The target is a YgiT-type zinc finger protein from an Anaerolineales bacterium, possibly one domain of it.

Target sequence: MKDERDICPTCGSEMTDKIIDYSDWNDGHLLVVRDVPVRECQAGGHRFFSARVARALERLFELDRQRKLEPIETMEVPVVKLELVA

Starting nanobody, numbered sequentially: QVQLVESGGGSVQAGGSLRLSCAASGNTSSILGMGWFRQAPGKEREGVAALIRMNRKTYYADSVKGRFTVSLDNAKNTVYLQMNSLKPEDTALYYCAATDYLAYDDPLSEAYYDYWGQGTQVTVSA

Predicted structure:
Amino acid sequence: MKDERDICPTCGSEMTDKIIDYSDWNDGHLLVVRDVPVRECQAGGHRFFSARVARALERLFELDRQRKLEPIETMEVPVVKLELVA
Amino acid sequence: QVQLVESGGGSVQAGGSLRLSCAASGNTSSILGMGWFRQAPGKEREGVAALIRMNRKTYYADSVKGRFTVSLDNAKNTVYLQMNSLKPEDTALYYCAATDYLAYDDPLSEAYYDYWGQGTQVTVSA
């Protein structure tokens, strides 16, 4: 059984393995997950999670919502308001 | 194998509401995301709304934001599309779709969905 595809469904180019940091809003706060494997196409840069990776991320998000996730670090994130000038 | 069955389509006057349902069966544990697509006569099929299990996030086409809501009942493996403030432009055949290979972004692209229902017609009269 194959966990990943060799060809991008969007652009048809070949897929390669890449490791990224994935950040997303979860339950009102920002969660950053390091060392996430993705498949990325060479031509368009389209990225995909395998089912195994997607399920692992889902588990982390669930633990975080339950406040049961043990982070390896935390960070302070500045929040600013965009002010537009003419 | 995943099978998707849509229901809830029909005719309604502009300003009205409808709720579409999509029941999933078969290997439902493999589903990572579900979406709603629509195709009006003479037009290409377009993404309407999507829900991704991983982060529980919902995504909407600009034309339906604020009017349509997608939701998931995990216990029933059923995704819903609540359509409020319907317009004649919403008239289309609505399809439910599912994927077991999750795109990092752009969950409204039909290219990312492997499983499709038969469609349910929504007709909105002026």

None of these binders has been made or tested; all structures and binding effects are predictions.

## Variant 1: positions 30 and 57

Does swapping serine 30 to phenylalanine and lysine 57 to valine improve binding over the reference, our running best?

Result: No, predicted binding declines sharply. Ser30 in CDR1 only grazes the target's Arg55, but Lys57 in CDR2 forms a salt bridge with its Asp24, which valine cannot make. That loss may matter, though the variant has no reliable pose to check.

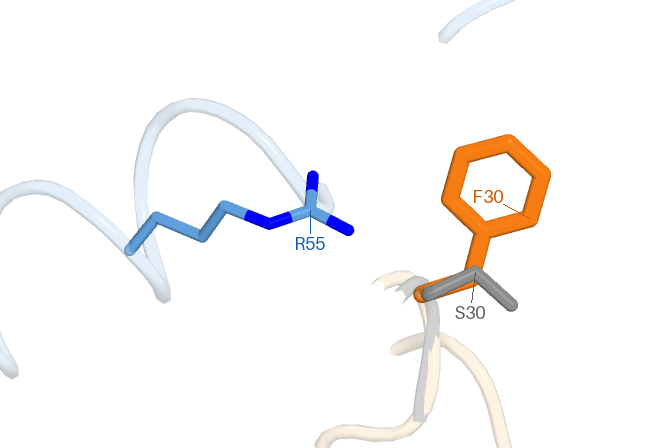
Serine 30 to phenylalanine, overlaid on the earlier pose near target Arg55, with the old side chain gray, the new orange and target residues blue. The close-ups each come from a single predicted structure, whose polar contacts are dashed; some don't hold up in repeat predictions, and the text doesn't count them.

## Variant 2: position 54

Does methionine 54 to alanine help or hurt?

Result: It hurts badly in the prediction. This CDR2 methionine rests against the target's Tyr22, Phe49 and Leu57. The new pose is uncertain, but alanine is probably too short to fill that hydrophobic patch.

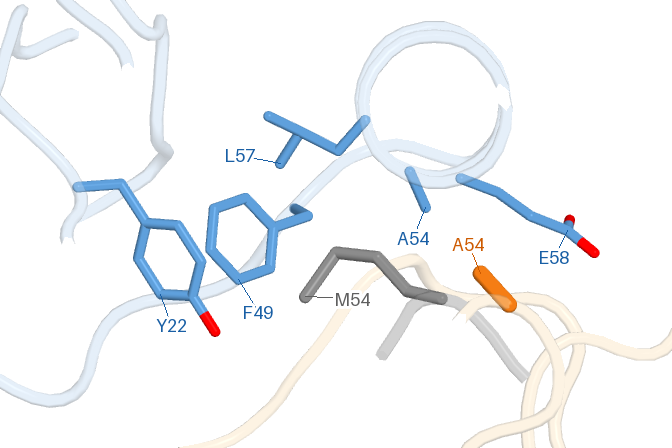
Methionine 54 to alanine, overlaid on the earlier pose near target Tyr22, Phe49 and Leu57.

## Variant 3: positions 30, 53, 57 and 101

What's the verdict on serine 30 to aspartate, arginine 53 to glutamate, lysine 57 to proline and tyrosine 101 to arginine?

Result: Unfavorable, with much weaker predicted binding. No convincing pose emerges. The swaps remove the partners for salt bridges to target Glu58 and Asp24, and put positive charge where CDR3's Tyr101 meets target Arg5. No single swap can be blamed.

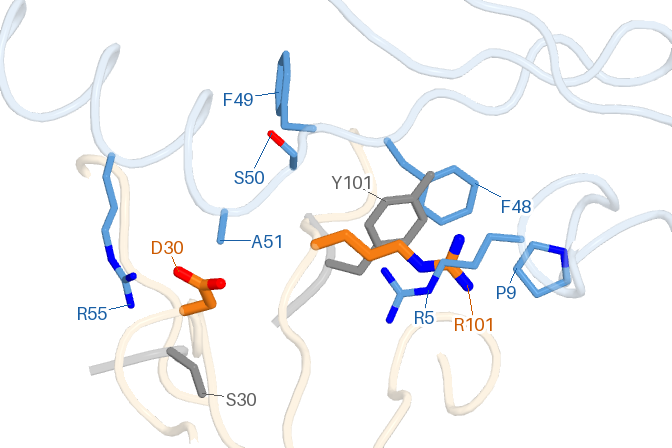
Tyrosine 101 to arginine and serine 30 to aspartate, with target Arg5, Phe48 and Arg55.

## Variant 4: position 103

What effect should we expect from alanine 103 to phenylalanine?

Result: It is expected to diminish binding. Ala103 in CDR3 sits against target Phe48. A ring may be too bulky there, though the variant cannot be placed with confidence.

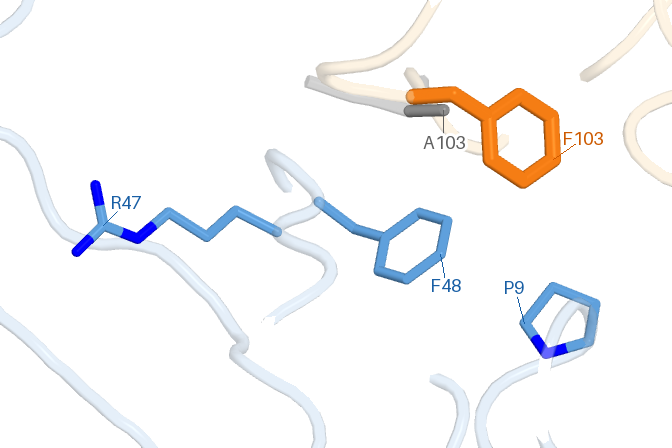
Alanine 103 to phenylalanine, with target Pro9, Arg47 and Phe48.

## Variant 5: position 55

Is binding impaired by asparagine 55 to glutamate?

Result: Yes, severely, according to the prediction. Asn55 in CDR2 hydrogen-bonds to target Asp24 and touches Phe61. There is no dependable new pose, but glutamate would lose the donor group and bring negative charge toward an acid.

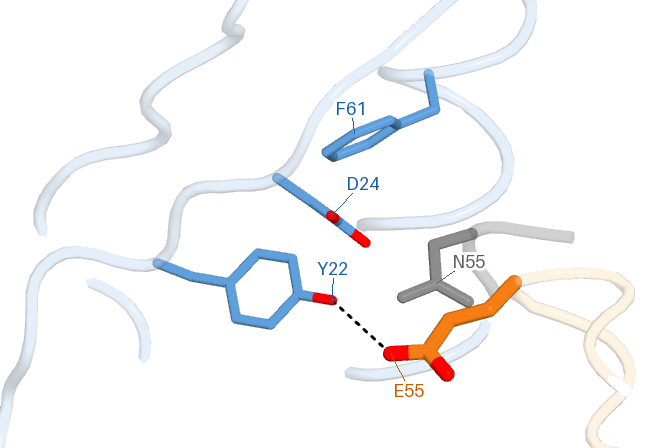
Asparagine 55 to glutamate, with target Tyr22, Asp24 and Phe61.

## Variant 6: positions 53 and 101

Does binding get worse or better with arginine 53 to methionine and tyrosine 101 to phenylalanine?

Result: Better, the prediction says, so this becomes the reference. Met53 in CDR2 gives up the salt bridge to target Glu58 and hardly engages. Phe101 keeps tyrosine's contacts with target Arg5, Phe48 and Ser50 and adds Met15, Arg39 and Phe49, perhaps settling in better without the hydroxyl. The binder also gains hydrogen bonds from Ile31 to target Arg55 and from Lys57 to target Trp25. Either swap could be responsible.

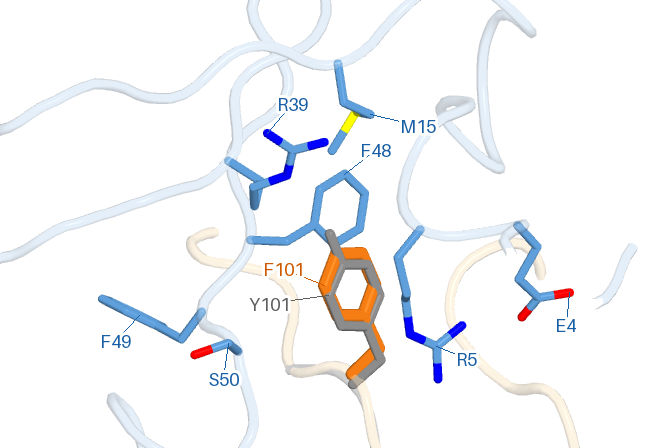
Tyrosine 101 to phenylalanine, with target Arg5, Met15, Arg39 and Phe48.

## Variant 7: positions 57 and 114

Do lysine 57 to tyrosine and aspartate 114 to glutamate improve on the reference?

Result: No, modelled binding falls steeply. Tyrosine cannot replace the lysine's salt bridge to target Asp24, and the longer glutamate may fit CDR3's bridge to target Arg5 poorly. With the pose unresolved, both remain suspects.

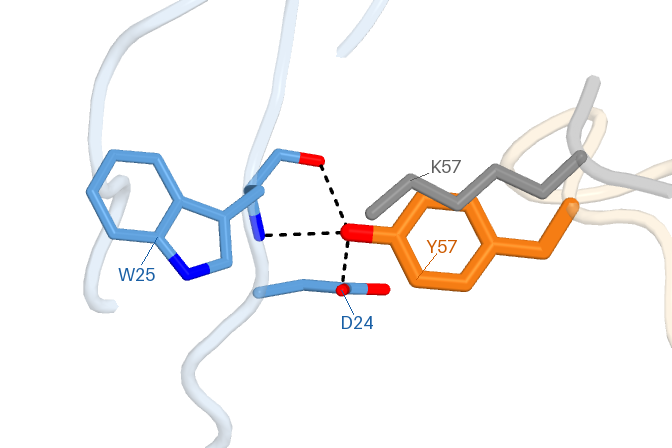
Lysine 57 to tyrosine, with target Asp24 and Trp25.

## Variant 8: positions 53 and 55

Do methionine 53 to valine and asparagine 55 to leucine help or hurt?

Result: They are predicted to hurt a great deal. Met53 makes little contact, so the likelier cause is leucine's inability to hydrogen-bond with target Asp24. The swaps are not separated, however, and no trustworthy pose results.

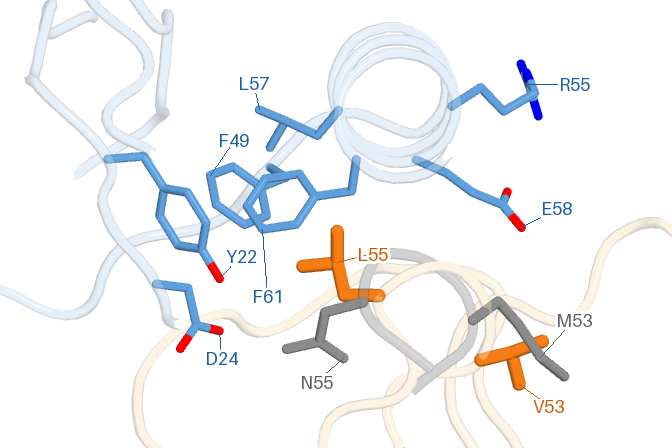
Asparagine 55 to leucine and methionine 53 to valine, with target Asp24, Glu58 and Phe61.

## Variant 9: position 101

What's the verdict on phenylalanine 101 to arginine?

Result: Unfavorable, with weaker computed binding. The ring's broad contact, including target Met15, Phe48 and Phe49, shrinks to Arg5 and Pro9. Lost packing and repulsion from target Arg5 probably both contribute.

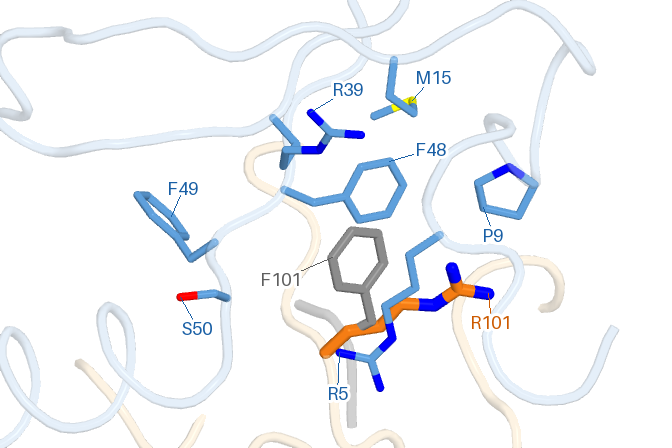
Phenylalanine 101 to arginine, with target Arg5, Pro9, Met15 and Phe48.

## Variant 10: position 102

What should we expect from leucine 102 to valine?

Result: Binding is expected to weaken. This CDR3 residue keeps its backbone hydrogen bond and packing with target Phe49, and even adds target Ala54. Elsewhere, though, binder contacts vanish, including Asp100's salt bridge to target Arg5. The shorter, branched side chain may shift how the loop sits.

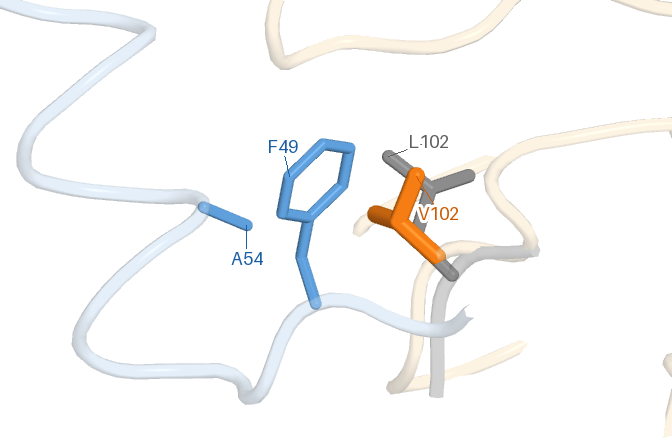
Leucine 102 to valine, with target Phe49 and Ala54.

## Variant 11: position 112

Is binding impaired by tyrosine 112 to asparagine?

Result: Not at all; predicted binding is enhanced, giving a new reference. Asn112 in CDR3 keeps the hydrogen bond to target Thr10 but gives up the ring's packing on Pro9 and Phe48. The binder's Phe101 now reaches Pro9, so the smaller residue may be making room.

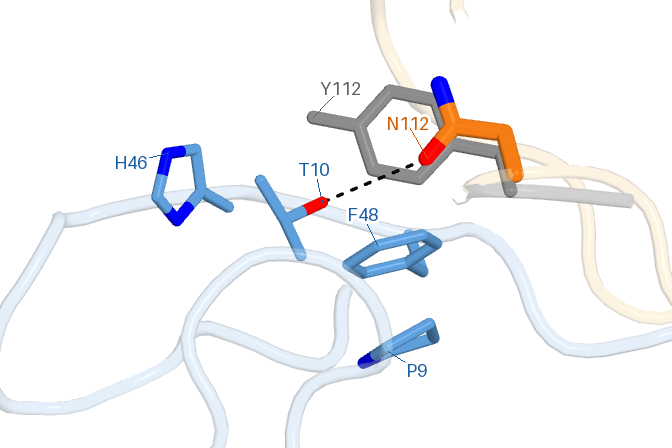
Tyrosine 112 to asparagine, with target Pro9, Thr10 and Phe48.

## Variant 12: positions 54 and 101

Is binding worse or better with methionine 54 to phenylalanine and phenylalanine 101 to arginine?

Result: Far worse, by prediction. Phe54 trades target Phe49 and Ala54 for Glu58 and Phe61. Arg101 again loses much of the ring's packing and sits near the positive target Arg5, which likely explains part of the drop.

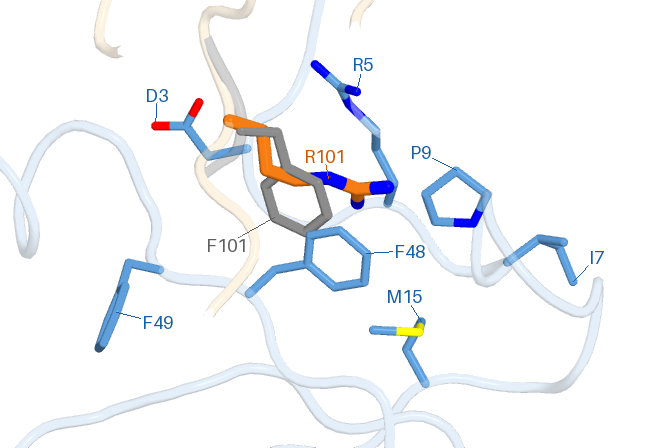
Phenylalanine 101 to arginine, with target Arg5, Pro9 and Phe48.

## Variant 13: position 102

With Asn112 in place, does leucine 102 to valine improve on the reference?

Result: No, predicted binding declines again. Valine holds on to target Phe49, but its neighbor Phe101 loses target Met15 and Arg39. Leucine seems to help position the residues around it.

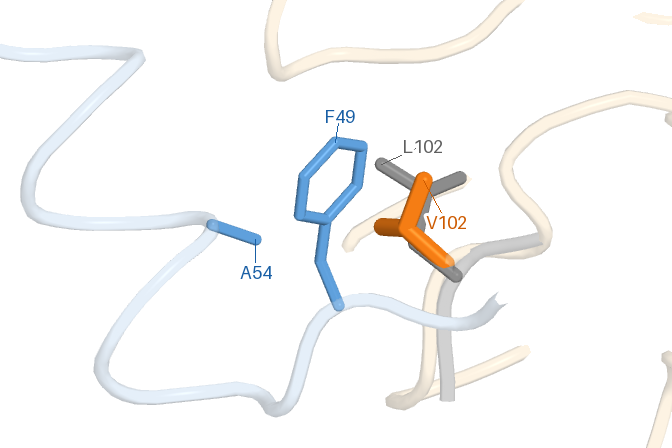
Leucine 102 to valine, beside target Phe49 and Ala54.

## Variant 14: position 100

Does aspartate 100 to tryptophan help or hurt?

Result: Neither; computed binding is about the same, and the reference keeps aspartate. This CDR3 swap replaces the salt bridge to target Arg5 with packing along the target's Lys2 to Arg5. The two apparently balance.

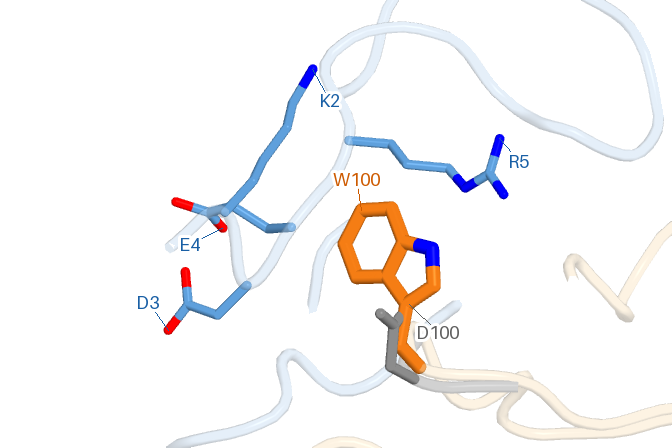
Aspartate 100 to tryptophan, with target Lys2, Asp3, Glu4 and Arg5.

## Variant 15: position 54

What's the verdict on methionine 54 to phenylalanine alone?

Result: Unfavorable, with weaker modelled binding. The ring keeps target Tyr22, Phe49 and Leu57, drops Ala54 and adds Glu58 and Phe61. Meanwhile, binder Leu32 loses target Arg55, and binder Phe101 loses target Pro9 and Ser50. In this setting, the rigid ring may nudge the other loops out of place.

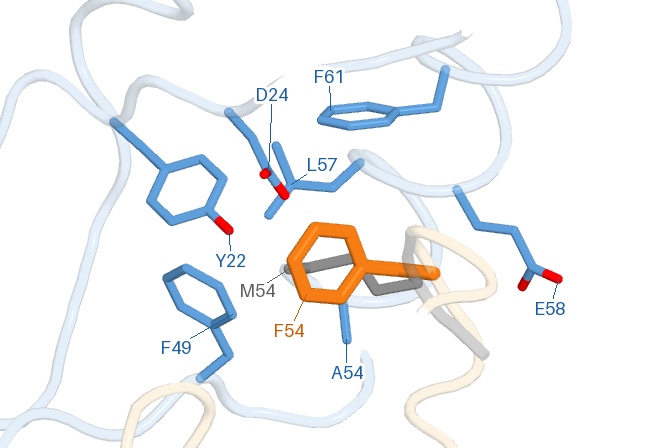
Methionine 54 to phenylalanine, with target Tyr22, Phe49, Leu57 and Phe61.

## Variant 16: positions 29, 32, 54 and 104

What should we expect from serine 29 to aspartate, leucine 32 to valine, methionine 54 to phenylalanine and tyrosine 104 to leucine?

Result: Binding is expected to strengthen, and all four swaps are kept. In CDR1, Asp29 retains the backbone hydrogen bond to target Arg55, whose charge may suit it. Val32 still touches target Ala51 and Ala54, but not Arg55. Phe54 makes the same contacts as when swapped alone.

In CDR3, Leu104 keeps its backbone bond to target Arg47 and trades Ile20 and Tyr22 for Phe48. Binder Asp100 gains a backbone bond to target Ala51, while Lys57 loses its bond to target Trp25. The smaller residues at 32 and 104 may accommodate Phe54, but no variant isolates them.

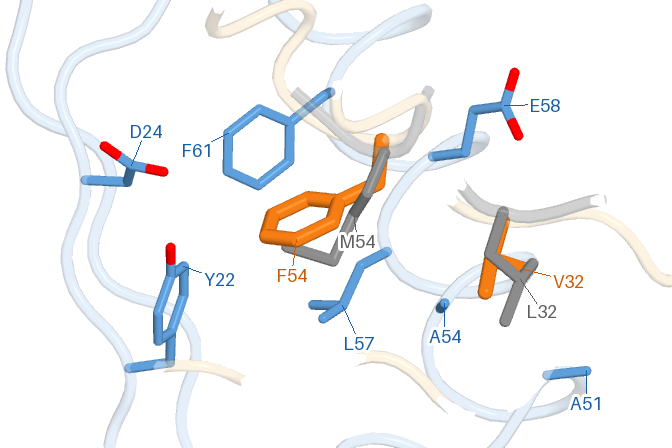
Methionine 54 to phenylalanine and leucine 32 to valine, with target Tyr22, Ala51, Ala54 and Phe61.

## What the target wants

Variant 16 is the best overall, with a confidently modelled interface and far better predicted binding than the start. It carries Asp29, Val32, Met53, Phe54, Phe101, Leu104 and Asn112.

Final sequence: QVQLVESGGGSVQAGGSLRLSCAASGNTDSIVGMGWFRQAPGKEREGVAALIMFNRKTYYADSVKGRFTVSLDNAKNTVYLQMNSLKPEDTALYYCAATDFLALDDPLSEANYDYWGQGTQVTVSA

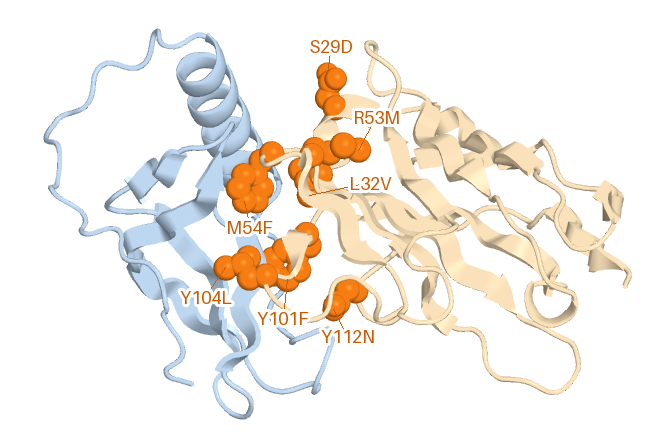
The final complex, with the target pale blue, the binder pale orange and changed side chains as orange spheres.

The predictions favor a CDR3 that pairs its backbone with the target's Arg47 to Phe49 strand through positions 102 and 104. They prefer an uncharged ring at 101, leucine over valine at 102, small alanine at 103, and asparagine over tyrosine at 112, facing target Thr10. Asp100 and Asp114 pair with target Arg5, though tryptophan does about as well at 100.

In CDR2, position 54 needs a large hydrophobic side chain against target Tyr22, Phe49 and Leu57: methionine, or phenylalanine together with the final swaps. Target Asp24 appears to want both a hydrogen-bond donor at 55 and a positive charge at 57, although Lys57 is only ever changed alongside other residues. CDR1 adds backbone bonds to target Arg55.

The predictions argue against arginine at 101, bulk at 103, alanine at 54 and removing the partners of target Asp24.